# Designing a minibinder against a bacterial redoxin domain

The target is a redoxin domain protein from Sphingobacteriaceae, possibly one domain of a longer chain. The binder is a helical miniprotein of 85 residues.

Target sequence: MKLKIFIFMLLATAGLAASAQTKPVKLLTIQQLEKRVAHPDTVYIVNFWATWCGPCVKELPNFDQLQKAYKNKPVKVLLVSMDFKSKLADVKAFTKTHKIVSEVFLADKTSDQEFIDGIDKNWSGALPGTLVVNAKKHIHQFYEREFTYAELNKLYQIHK

Starting binder: MSARAARRKEALFELFRRLRESGMPLVSAFNILEDLLFSGAPVAVIRRAAAQVEPKGSFDVEELRERFDRFYRDFIEMHPEYADQ

The target's site includes W52 and the helix beginning at G54, a loop bearing M82, D83, F84 and K87, a helix bearing D112, Q113 and I116, and the loop from S124 to L127.

All structures and effects on binding here are computer predictions, not measurements. Each candidate is compared with the reference, meaning the best design so far.

## 1. F30H

Q: F30, in the binder's second helix, rests against target W52. Is F30H a good idea or a bad idea for binding?

A: Neither, really: predicted binding holds steady, and F30 stays. Histidine also meets W52, so a smaller, more polar ring seems adequate.

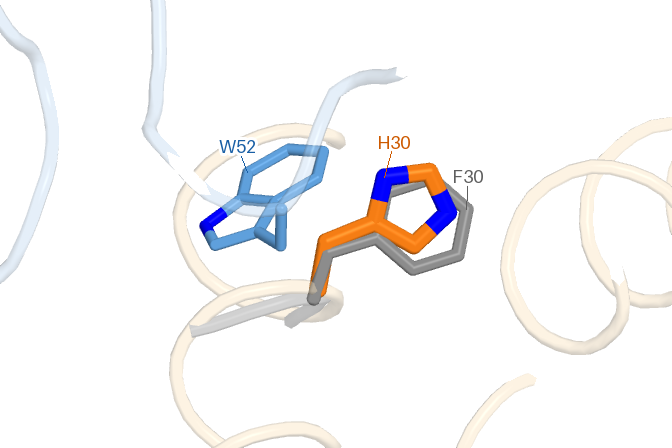
F30H beside target W52, with the old side chain gray, the new one orange and the target blue. In every panel, a dashed line is a polar contact in that particular model; some don't hold up in repeat predictions, and the text doesn't count them.

## 2. A5S

Q: A5, in the binder's first helix, has no lasting target contact. How does A5S alter recognition?

A: Modelled recognition is unchanged, so A5 remains. Serine also makes no steady contact, which probably leaves its hydroxyl nothing to contribute.

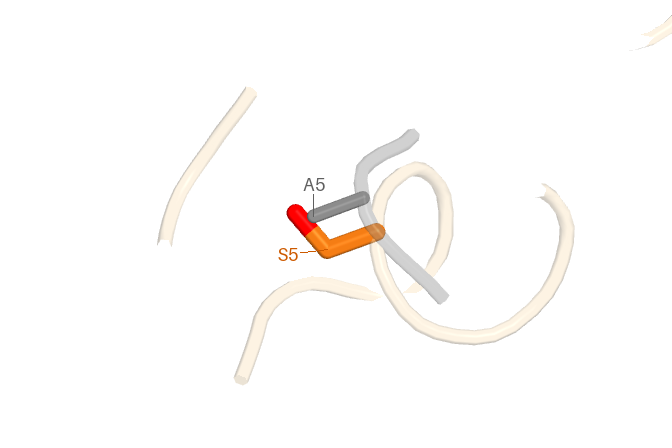
A5S, with no target residue near enough to draw.

## 3. D74W

Q: D74, in the binder's fourth helix, hydrogen-bonds to the backbone of target G54. Does the D74W variant bind more tightly?

A: Yes, it is predicted to, and it becomes the reference. Tryptophan lies across target W52, G54, V57 and K58, while binder M78 loses touch with W52. Burying a broad ring apparently outweighs the lost hydrogen bond.

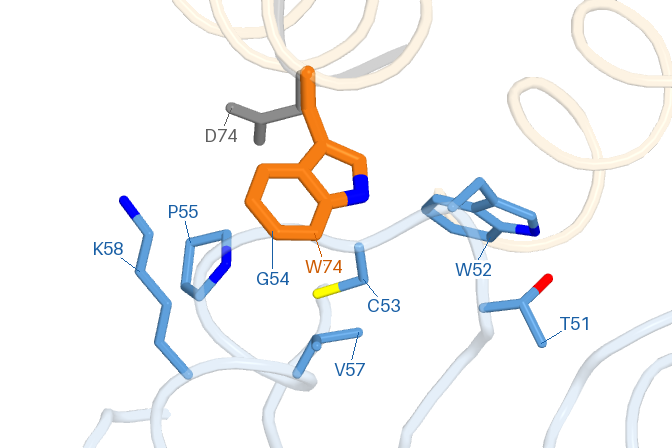
D74W with target W52, G54, V57 and K58.

## 4. N31I

Q: N31, in the second helix, hydrogen-bonds to target W52 and the M82 backbone, and presses against W52, D83 and F84. Is the binder improved by N31I?

A: It appears not; predicted binding worsens sharply, and N31 stays. The variant cannot be placed reliably on the target. Isoleucine's branched hydrocarbon cannot replace the amide's hydrogen bonds, which likely anchor this helix.

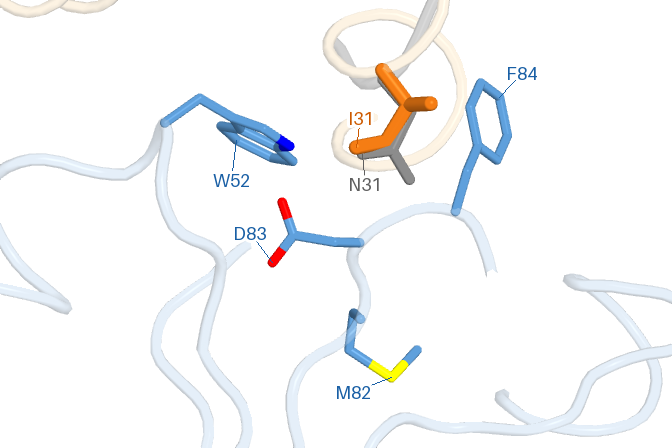
N31I, overlaid on the reference pose, with target W52, M82, D83 and F84.

## 5. P25E

Q: P25, in the loop before the second helix, touches target I116. Is P25E a tighter or a looser binder?

A: Far looser by prediction, so it is discarded. No dependable bound arrangement emerges. A negative charge plausibly sits badly beside the target's nonpolar I116 and acidic D112.

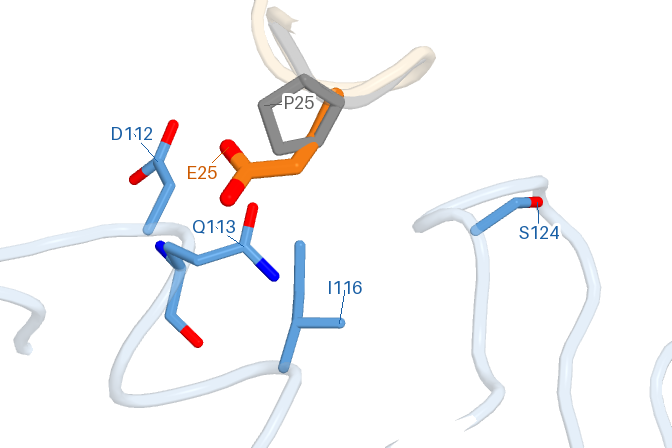
P25E, overlaid on the reference pose, with target D112, Q113, I116 and S124.

## 6. E34G

Q: E34, in the second helix, leans on target W52 and forms a salt bridge with K87, though it lies near the similarly charged D83. Is E34G a good idea or a bad one?

A: A bad idea; predicted binding drops, and E34 stays. Glycine makes no steady contact, and binder W74 shifts from target W52 and V57 toward P55. Removing the side chain probably uncovers W52, and glycine may also loosen the helix.

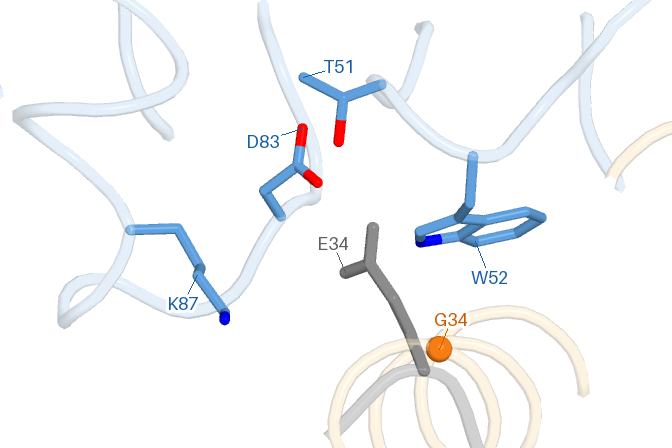
E34G with target T51, W52, D83 and K87.

## 7. L26W

Q: L26, early in the second helix, touches target A126 and shares a backbone hydrogen bond with S124. How does L26W alter recognition?

A: Predicted recognition improves greatly, making this the new reference. Tryptophan keeps the backbone bond and spreads over target S124, G125 and A126. Such small residues leave the loop's backbone accessible, which likely suits a large, flat ring.

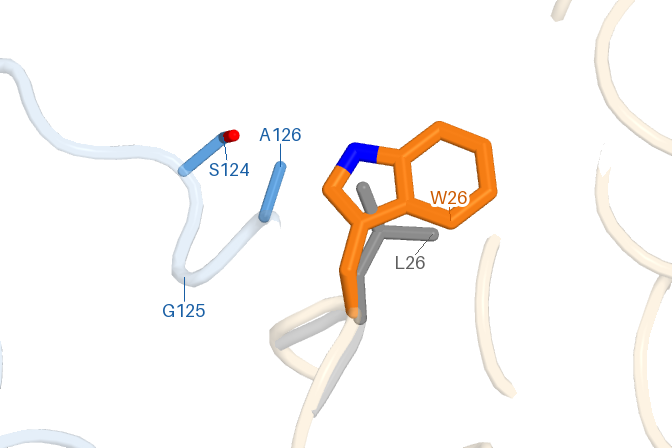
L26W with target S124, G125 and A126.

## 8. S28R/F71Y

Q: S28, in the second helix, hydrogen-bonds to target D112, while F71, in the fourth, contacts target W52. Does S28R/F71Y bind more tightly?

A: No, computed binding is essentially unchanged, and neither swap is kept. Arginine forms a salt bridge with D112, and tyrosine still meets W52. Each may simply replace an equivalent interaction, though opposing effects could also cancel.

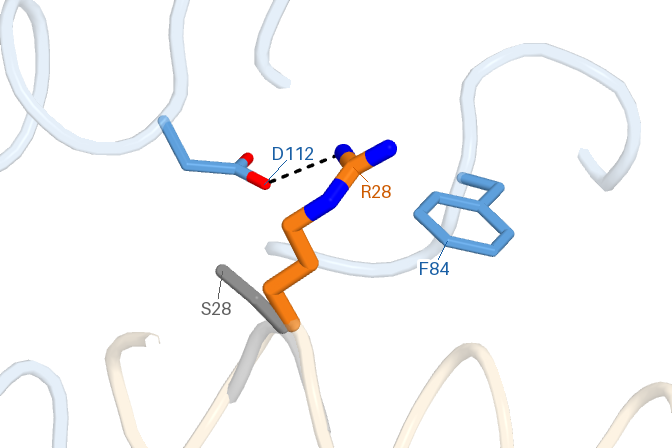
S28R with target F84 and D112.

## 9. P25I/E34D

Q: Binder P25 touches target I116, and binder E34 lies against target W52 near D83. Is the binder improved by P25I/E34D?

A: It appears so: predicted binding strengthens, and both swaps enter the reference. Isoleucine reaches target D112, Q113, I116 and S124. Aspartate stays against W52 and pairs with K87, as glutamate does in an earlier model. Binder W26 loses its backbone bond to S124. Broader packing at position 25 may help, but neither swap can be credited alone.

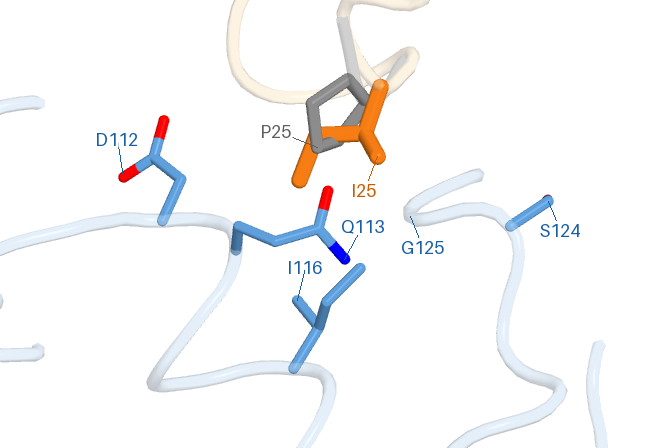
P25I with target D112, Q113, I116, S124 and G125.

## 10. D34G

Q: Binder D34 now contacts target W52 and bridges to K87, close to D83. Is D34G tighter or looser?

A: Much looser in the model, so D34 stays. Glycine loses these contacts, and binder D35 takes over the K87 bridge without rescuing the result. As with E34G, lost packing and a more flexible helix are plausible causes.

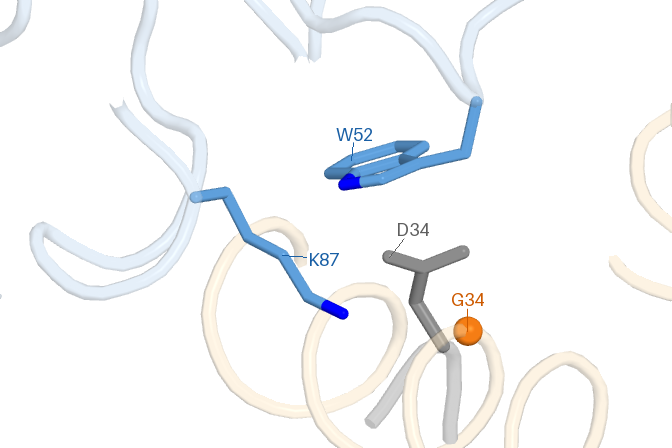
D34G with target W52 and K87.

## 11. W74N

Q: Binder W74 now covers target W52, C53, G54 and V57 and hydrogen-bonds to the T51 backbone. Is W74N a good idea or a bad one?

A: A bad idea, as predicted affinity falls; W74 is retained. Asparagine reaches only G54. Like the original aspartate, it seems too small to cover this patch.

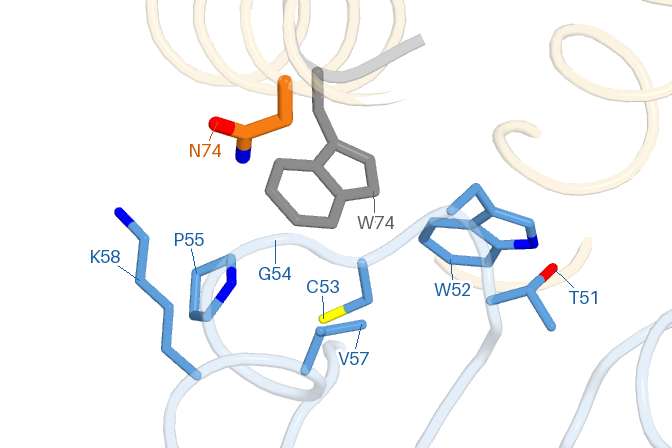
W74N with target T51, W52, C53, G54 and V57.

## 12. N31K/F38A

Q: Binder N31 hydrogen-bonds to target W52 and M82, and F38, farther along the same helix, touches target K87. How does N31K/F38A alter recognition?

A: Modelled recognition worsens, and the reference stands. Lysine gives up both hydrogen bonds and pairs with target D112, but approaches the positive K109. Alanine loses the K87 contact. Missing the amide fits the N31I result, although either swap could be responsible.

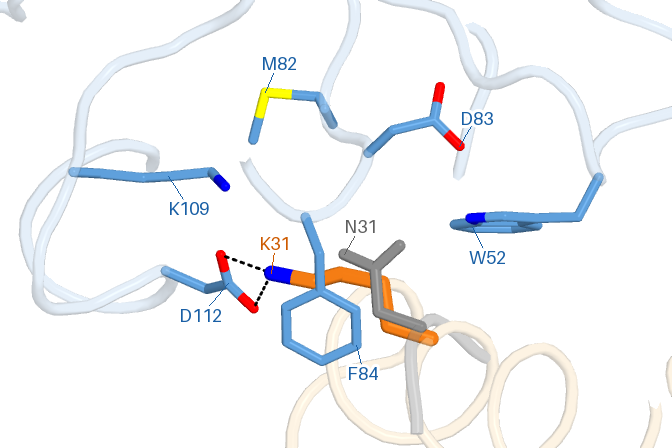
N31K with target W52, M82, D83, F84, K109 and D112.

## 13. D34W

Q: With binder D34 touching target W52 and paired with K87, does the D34W variant bind more tightly?

A: No, predicted binding is about the same, so D34 remains. Tryptophan keeps the W52 contact and removes the charge near D83, while binder D35 pairs with K87. An acid at 34 therefore seems dispensable when a suitable side chain covers W52.

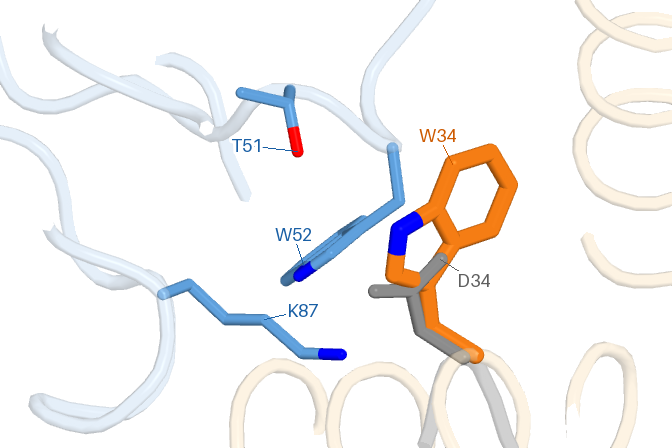
D34W with target T51, W52 and K87.

## 14. D34K

Q: Binder D34 sits against target W52, between the negative D83 and positive K87. Is the binder improved by D34K?

A: It appears not; computed binding is far weaker, and the swap is dropped. Yet lysine touches W52, hydrogen-bonds to target T51 and forms a salt bridge with D83. These contacts do not explain the loss, though positive charge near K87 may be costly.

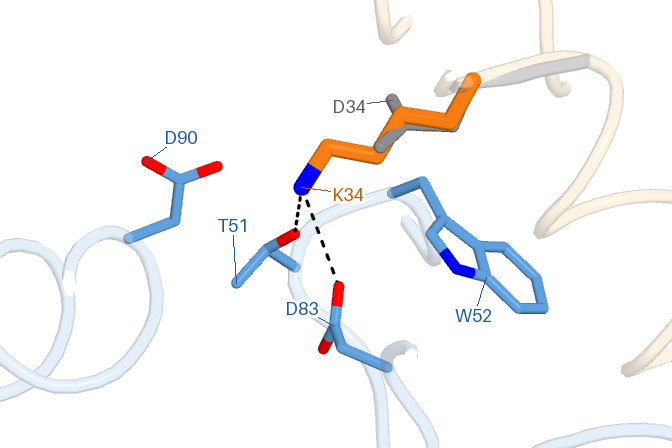
D34K, with the old binder overlaid on the new pose, beside target T51, W52, D83 and D90.

## 15. R70Q

Q: R70, in the binder's fourth helix, only grazes target P55. Is R70Q tighter or looser?

A: Neither; predicted affinity matches the reference, which keeps R70. Glutamine settles against P55, but this peripheral contact seems to add little.

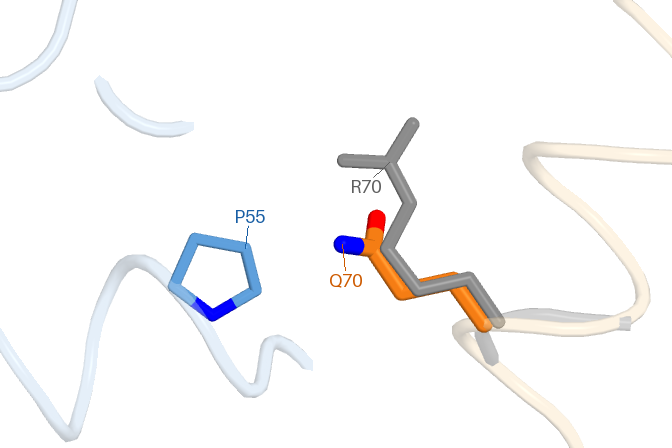
R70Q with target P55.

## 16. I25W

Q: Binder I25 nestles against target D112, Q113, I116 and S124. Is I25W a good idea or a bad one?

A: Neither, with modelled binding holding steady, so I25 stays. Tryptophan keeps those partners and adds target G125, while binder S28 packs less against D112. The spot apparently accommodates more bulk without rewarding it.

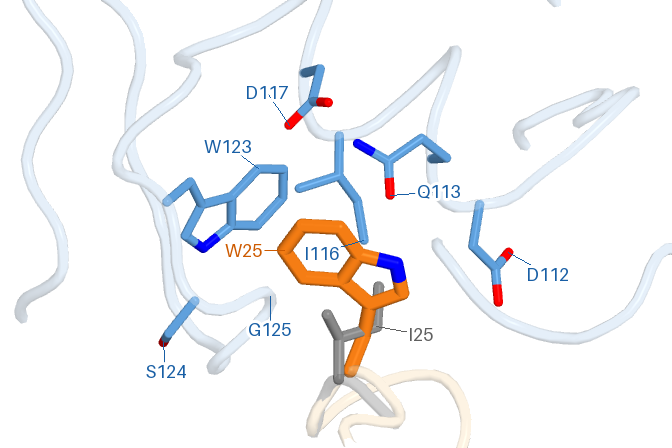
I25W with target D112, Q113, I116, S124 and G125.

## 17. D34M/W74I

Q: Binder D34 contacts target W52 and K87, while binder W74 spans target T51 to G54 and V57. How does D34M/W74I alter recognition?

A: Predicted recognition worsens greatly, and neither swap is adopted. Methionine touches W52 but cannot bridge to K87, and isoleucine reaches only G54. The shrunken coverage resembles W74N, but the two swaps' shares cannot be separated.

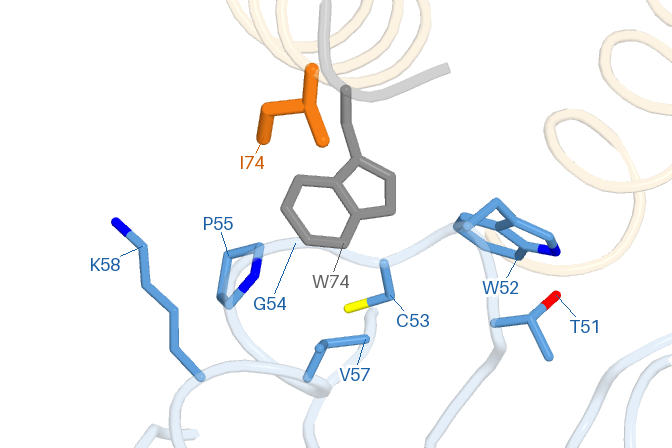
W74I with target T51, W52, C53, G54 and V57.

## 18. R70E

Q: Binder R70 just brushes target P55. Does the R70E variant bind more tightly?

A: No, expected binding is essentially unchanged, and R70 stays. Glutamate rests on P55. With positive, neutral and negative residues performing alike, charge here seems unimportant.

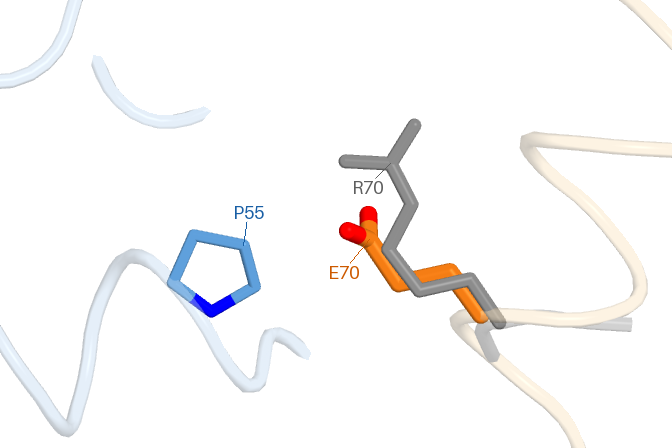
R70E with target P55.

## What this target wants from a binder

The best design is candidate 9, carrying P25I/L26W/E34D/D74W. It is predicted to bind far better than the starting binder, with a confidently modelled interface.

Final binder: MSARAARRKEALFELFRRLRESGMIWVSAFNILDDLLFSGAPVAVIRRAAAQVEPKGSFDVEELRERFDRFYRWFIEMHPEYADQ

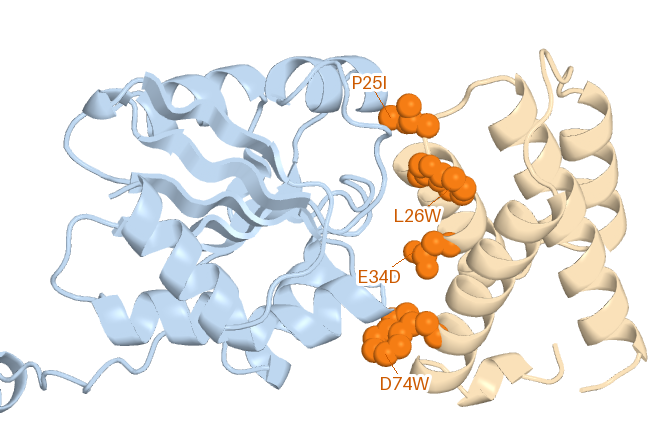
The final complex, with the target pale blue, the binder pale orange and the changed side chains as orange spheres.

The predictions favor surrounding target W52 with binder V27, F30, N31, D34, F71 and W74, with V27 also making a backbone hydrogen bond to target G125. They favor tryptophan at binder position 26, over the target's S124 to A126 loop, and at 74, beside the target's W52 to V57 stretch. Asparagine is preferred at 31 for its hydrogen bonds to target W52 and M82. Position 25 suits a nonpolar side chain, either isoleucine or tryptophan, and 34 suits an acid or tryptophan against W52.

The predictions argue against glutamate at 25, losing the amide at 31, glycine or lysine at 34, and smaller side chains at 74. The swaps tried at 5, 30 and 70, and at 28 and 71 together, make little computed difference. An added salt bridge does not in itself signal tighter predicted binding.